User: The target is carbon monoxide dehydrogenase subunit G from Parvarchaeum: MEMTGNFEVNSNIDKVWGIISDPNKFSKCLPNVISTEVTGDSFELHFKVDAKKYTSKFIGASYLSNLNIKFSANMQEKQEKKHVLISGTGSTIGLKFSLLIYLDINSVSDNTNVNWKANIELGKMLKLFGNETIEQAVNDIVKQTIDNLRNILN

The starting design is a 63-residue minibinder: SLEEALARAEAEELIAKIKDKLENGATEDEKYELVLGLFRFAKKFPNSPYIQIIIDYKQKFDN

A model of the two together, with the target as the first chain:
Amino acid sequence: MEMTGNFEVNSNIDKVWGIISDPNKFSKCLPNVISTEVTGDSFELHFKVDAKKYTSKFIGASYLSNLNIKFSANMQEKQEKKHVLISGTGSTIGLKFSLLIYLDINSVSDNTNVNWKANIELGKMLKLFGNETIEQAVNDIVKQTIDNLRNILN
Amino acid sequence: SLEEALARAEAEELIAKIKDKLENGATEDEKYELVLGLFRFAKKFPNSPYIQIIIDYKQKFDN
């Protein structure tokens, strides 16, 4: 599964790079992070996802309201103020997934344009939840991450 | 109530299977089948407090 997008931030590229290239600062932009452990460019996150809201007509889906996700990743391919790759694997309820996030930034006047791409390998999770549910959850996480990034940069 | 007793009995059986696989190891297919078991339980007993208990045990595979 591949998802892409772009957005512009009313902040200079030095400040934006300082956040997206630092595992501690980047993880603070993610919604509902319970814990973070950082060693250099490697990091481990535990965060919660409320998947119930994407499957509201599925009776018995209340268990999806508080899924804990463990995600272990590292930042690679750093090109100062241009590019970073976040590569990781995660699991929830004993099911594994892998994730590649490409972040490419450039200056636009006094602002910063951010292009993102996520490659997600879901395995059994795709059979369980389906494309639509996962895409909706990822889009909401991305939207909240963008909002939090803007709030930190104000 | 009878529904609560049935839900408890079925939840305890599923938890025992999860505990056995946590102790003795599970294949990826076995982990998936246990998740299907959780979904069947949740469909049958959608308001059971045991759903979260089963989820908590399943999440121990994530270590």

What is the site like?

Expert: It includes helical stretches of the target around Y63 and L128, strand residues such as L67, N68, S91 and K96, and loops at S65–N66 and I93–G94. All structures and binding effects here are computed predictions, not experimental results. Each variant is compared with the parent sequence, meaning the best design so far.

User: What happens with A42V, I55R and D62N in the binder?

Expert: A42 is in helix 2, and I55 and D62 are in helix 3. Their contacts are unknown because the starting design cannot be placed reliably on the target. The variant is predicted to bind more weakly. Its placement is also uncertain, so contacts offer no explanation.

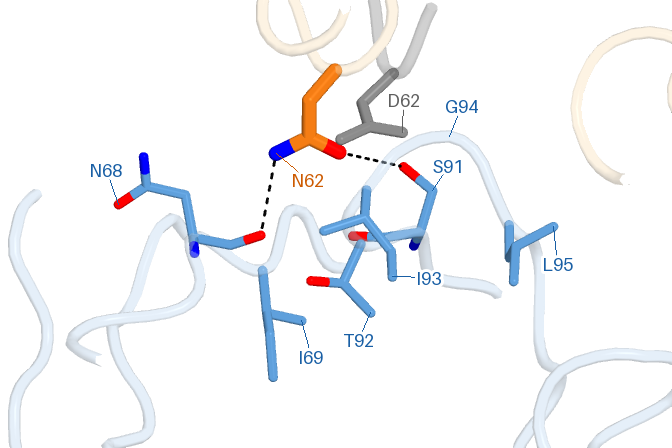
D62N near target N68, I69 and S91–L95, with the old side chain gray, the new one orange and target residues blue. The close-ups each come from a single predicted structure, whose polar contacts are dashed; the text counts only contacts that most of the models share.

User: And I55R and D62N alone?

Expert: With A42 retained, the prediction is again weaker binding than the start. No dependable binding arrangement emerges, and the effects of the two replacements cannot be separated.

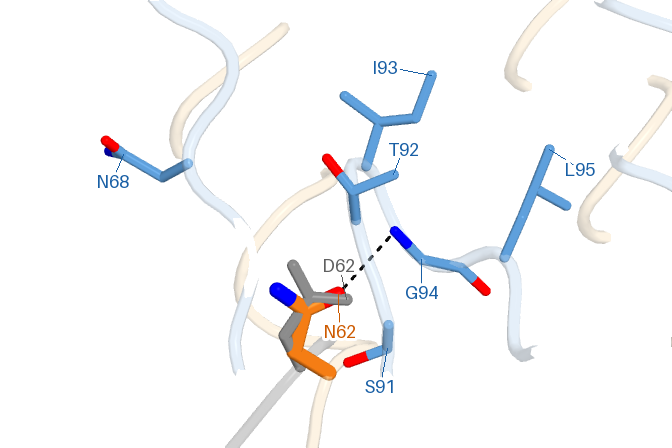
D62N beside target N68 and S91–L95.

User: What about I51M with F61E?

Expert: Both positions lie in helix 3, with no established partners. This pair is predicted to bind more weakly and remains unplaced. Trading an aromatic ring for a charge may remove useful nonpolar surface, but no contacts confirm that.

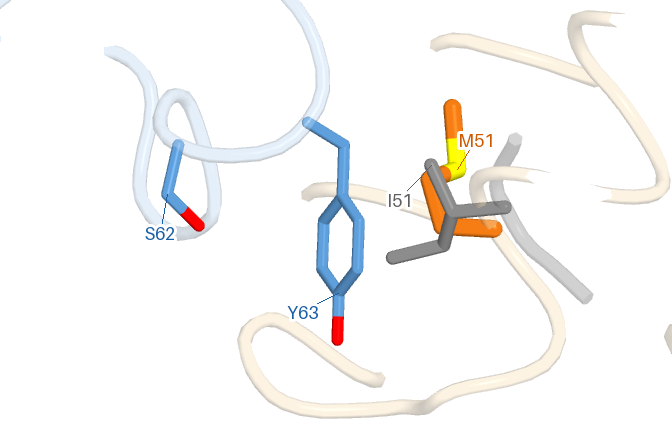
I51M with target S62 and Y63.

User: What does A42S do?

Expert: It adds a hydroxyl to a small helix 2 residue whose contacts are unknown. The variant is predicted to bind more weakly, though with some doubt, and its position on the target is too uncertain to suggest why.

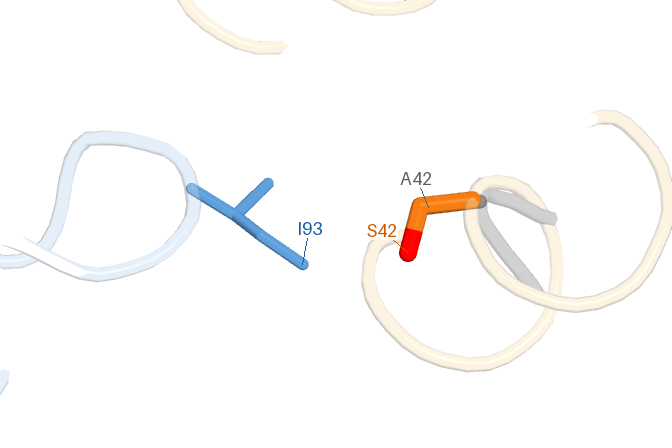
A42S near target I93, with the old binder laid onto the new pose.

User: How about E28A with I51M?

Expert: This removes an acid from helix 2 and a branched side chain from helix 3, neither with known partners. Weaker binding is predicted, again without a trustworthy structure to explain it. The starting design remains the parent sequence.

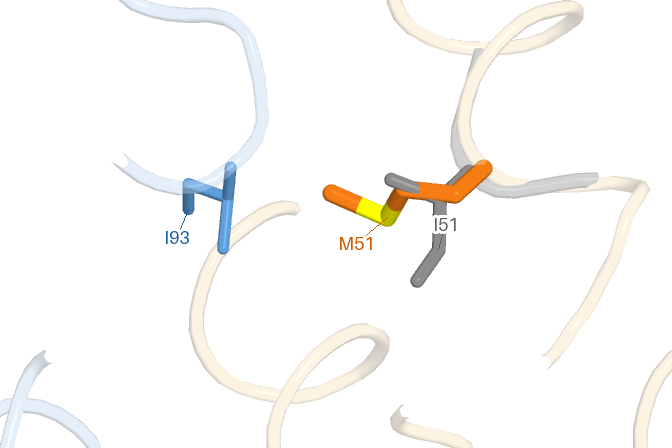
I51M near target I93, with the old binder superimposed on the new pose.

User: What if I55R, K58L and D62N come together?

Expert: None of these helix 3 positions has assigned contacts yet. The variant is predicted to bind more tightly and becomes the parent sequence.

The binder now has a defined placement. Its R55 hydrogen-bonds to the backbone of target S65 and rests against L67. Binder N62 lies against target S91 and T92, hydrogen-bonding to S91, to the G94 backbone and, through its own backbone, to K70. Binder L58 only grazes target I93 and G94.

Since I55R and D62N alone fare worse than the start, K58L makes the difference in this combination. Its contact is so light that the benefit may come from removing a charge beside the target loop.

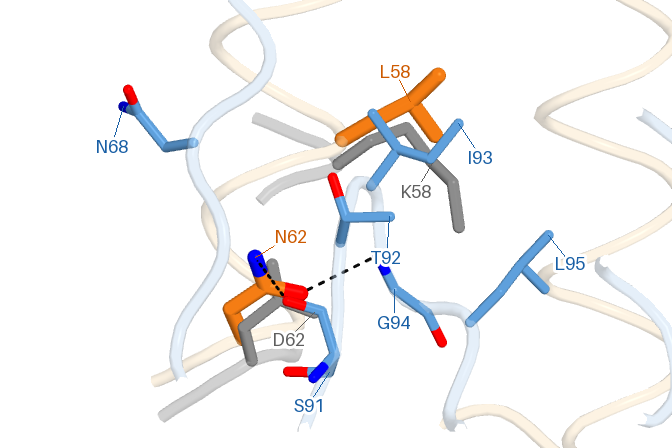
D62N and K58L with target N68 and S91–L95.

User: What follows from L38W and Q59D?

Expert: L38, in helix 2, has no consistent partner. Q59, in helix 3, touches target I93 and hydrogen-bonds to the backbones of N68 and I93. This variant is predicted to bind far more tightly, so both replacements enter the parent sequence.

W38 reaches target Y63 and I93, while D59 hydrogen-bonds to N68 and the I93 backbone. Binder K31 and N62 gain bonds to the backbones of target G94 and I93, respectively. The large indole plausibly fills a nonpolar gap, and the short aspartate may suit N68, but neither can be credited alone.

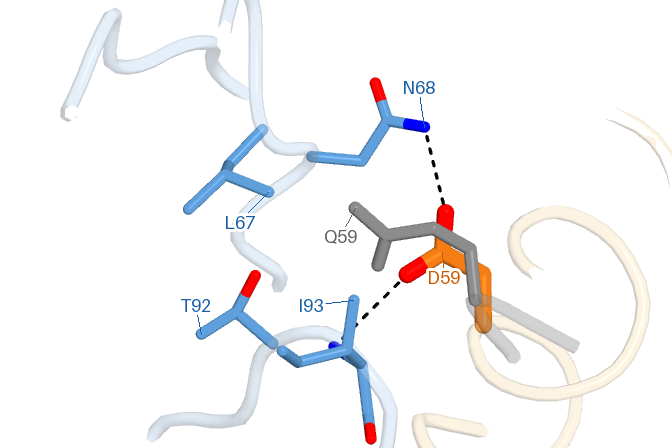
Q59D with target L67, N68, T92 and I93.

User: What is the effect of E28R?

Expert: E28, in helix 2, sits against target K96. Reversing its charge is predicted to make the design bind far more weakly, and the defined placement disappears. Repulsion is a likely cause, since binder K31 already puts a positive charge close to that lysine.

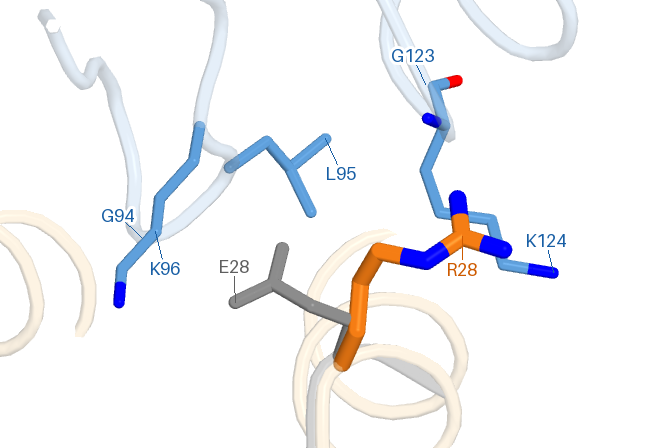
E28R near target G94–K96, G123 and K124, with the variant laid onto the earlier design's pose.

User: And W38L, R55I and N62I?

Expert: In the parent sequence, W38 meets target Y63 and I93, R55 bonds to the target backbone at Y63, S65 and N66, and N62 engages target S91–G94. The variant is predicted to bind more weakly.

It sits differently, with L38 against target I93, I55 against I93 and G94, and I62 against K124. Isoleucine side chains cannot hydrogen-bond, which, together with the lost indole, may explain the shift.

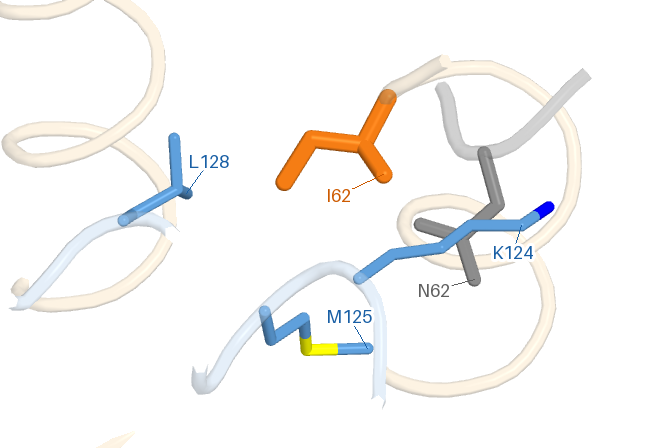
N62I near target K124, M125 and L128, with the old binder laid onto the new pose.

User: How do F39Y and D59N fare?

Expert: F39, in helix 2, nestles against target Y63, L64 and L128, while D59 bonds to target N68 and the I93 backbone. Much weaker binding is predicted, with no reliable placement. The added hydroxyl may suit that nonpolar patch poorly, or the amide may disturb the aspartate's bonding.

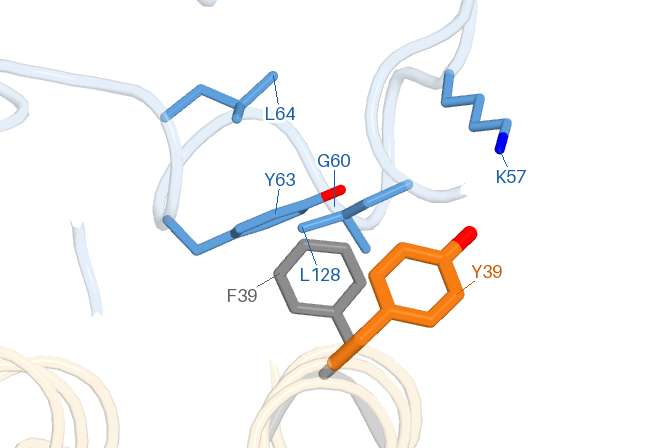
F39Y among target K57, G60, Y63, L64 and L128.

User: What about I51L by itself?

Expert: I51 touches target Y63. With leucine there, the design is predicted to bind more weakly. L51 still meets Y63, and binder R55 gains contact with target I93, but binder N62 loses its bond to the I93 backbone. The altered branching may subtly reposition helix 3.

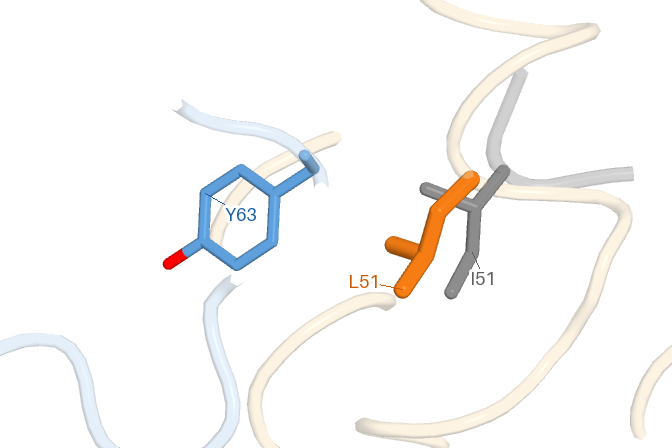
I51L beside target Y63.

User: What do Y32I, F39W and D59Y do?

Expert: Y32, in helix 2, lies along target K124, K127 and L128. F39 covers the nonpolar patch, and D59 bonds to target N68 and I93. The combination is predicted to bind far more weakly.

I32 meets target K124 and M125, and W39 meets F58, Y63, M125 and F129. Y59 touches target N68 and I93 and bonds to the N68 backbone. Binder E28 and K31 lose their hold on target K96 and G94, suggesting that the changed bulk displaces helix 2.

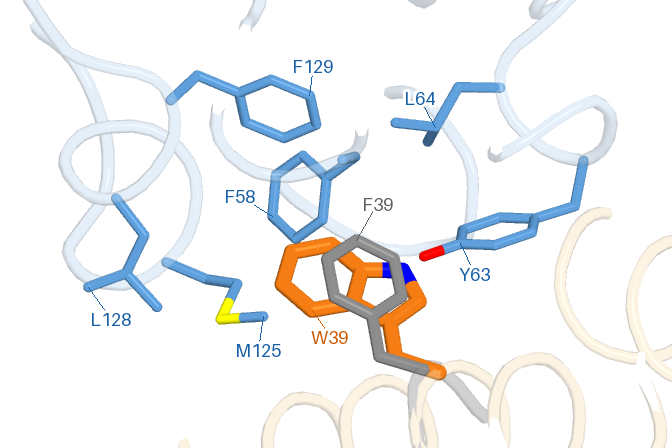
F39W among target F58, Y63, L64, M125, L128 and F129.

User: And R55K, D59K and F61M?

Expert: R55 and D59 supply hydrogen bonds from helix 3, and F61 leans on target G94. The prediction is far weaker binding, without a credible arrangement on the target. Reversing the charge at 59 could disrupt the polar contacts, although all three replacements may contribute.

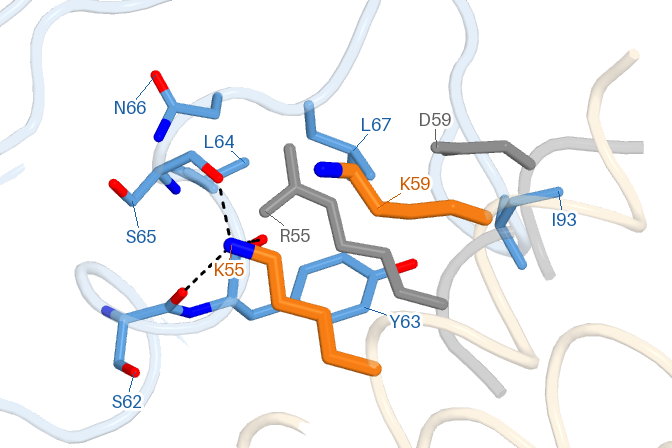
R55K and D59K with target S62–L67 and I93.

User: What happens with K31P and F39M?

Expert: K31, in helix 2, bonds to the backbone of target G94, and F39 contacts target Y63, L64 and L128. This variant is predicted to bind much more weakly.

P31 only brushes target G94 and L95, and M39 keeps Y63 and L128 but misses L64. Binder E28, Y32 and N62 also lose contacts. Proline cannot supply lysine's hydrogen bond and may distort the helix, while methionine may cover the patch less well.

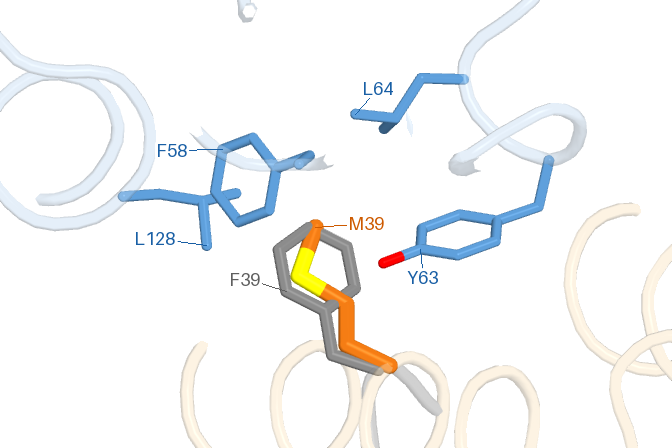
F39M with target F58, Y63, L64 and L128.

User: How about W38M with R55H?

Expert: W38 spans target Y63 and I93, and R55 bonds to the target backbone around S65. Replacing both is predicted to weaken binding greatly.

M38 hardly reaches target L64 and I93, and H55 touches them without arginine's hydrogen bonds. Target Y63 loses binder F39 and meets P46 instead, while binder K31 and N62 lose bonds to the target loop. Both new side chains may lack the reach to preserve the fit.

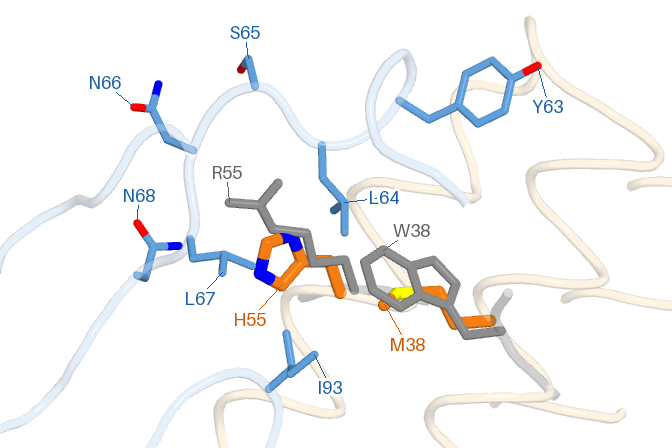
R55H and W38M with target Y63–N68 and I93.

User: What about Y32F and R55K?

Expert: Y32 contacts target K124, K127 and L128, while R55 touches target L67 and bonds to the backbones of Y63, S65 and N66. The pair is predicted to bind far more weakly.

F32 keeps those neighbors and adds target L95. K55 still touches L67 but bonds only to the N66 backbone. This suggests that arginine's broad hydrogen-bonding group matters beyond its charge, though losing the tyrosine hydroxyl may also count.

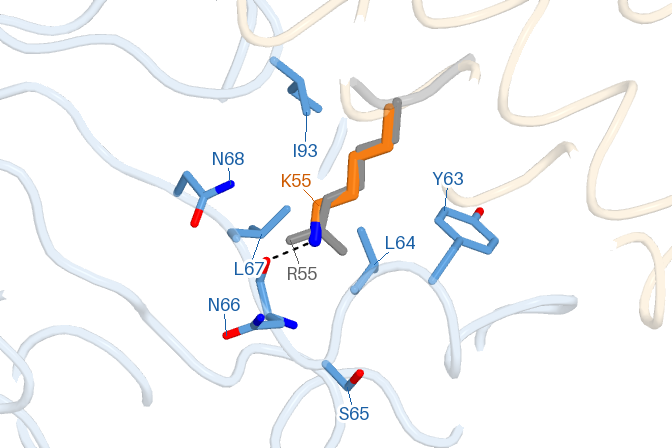
R55K with target Y63–N68 and I93.

User: What does I51W do?

Expert: I51 rests against target Y63. The tryptophan variant is predicted to bind more tightly and becomes the parent sequence. W51 covers both S62 and Y63 of the target, while binder R55 gains contact with I93 and gives up its bond to the N66 backbone. That I93 contact also appears with I51L, so the ring's wider coverage is the likelier explanation.

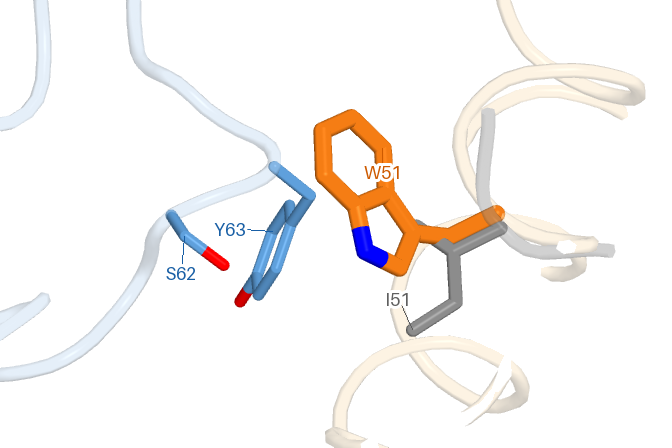
I51W with target S62 and Y63.

User: Which design is best overall?

Expert: It carries L38W, I51W, I55R, K58L, Q59D and D62N, and is predicted to bind far more tightly than the start, with a confidently modelled interface.

Its sequence is: SLEEALARAEAEELIAKIKDKLENGATEDEKYELVLGWFRFAKKFPNSPYWQIIRDYLDKFNN

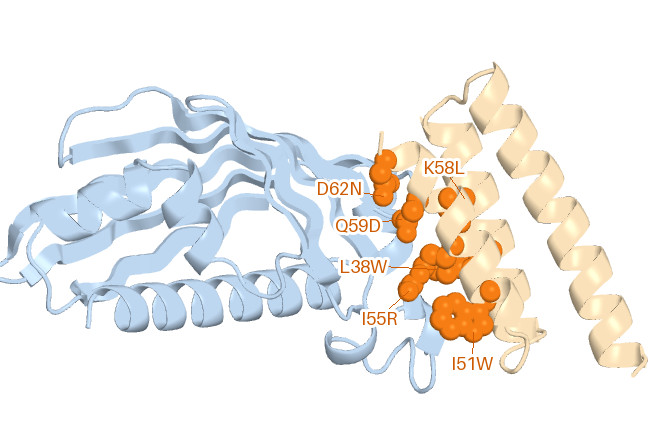
The final complex, with the target pale blue, the binder pale orange and side chains that differ from the start as orange spheres.

User: What does this target want from a binder?

Expert: The predictions favor aromatic side chains around target Y63, supplied by binder W38, F39 and W51, with A42 alongside. Binder Y32 and V35 extend the contact surface over target L128. Acidic residues face the target's lysines, with binder E28 against K96 and D29 in a salt bridge with K124.

Along helix 3, they favor hydrogen bonding: arginine at 55 for the target backbone at Y63 and S65, aspartate at 59 for N68 and the I93 backbone, and asparagine at 62 for S91 and the G94 backbone. Nonpolar binder L58 and F61 lie against the target's I93–G94 loop.

The clearest things to avoid are arginine at 28, lysine at 58 and leucine at 51. The predictions also disfavor proline at 31, smaller residues at 38, and even conservative replacements of F39, R55 or D59, although that evidence comes only from variants with several replacements.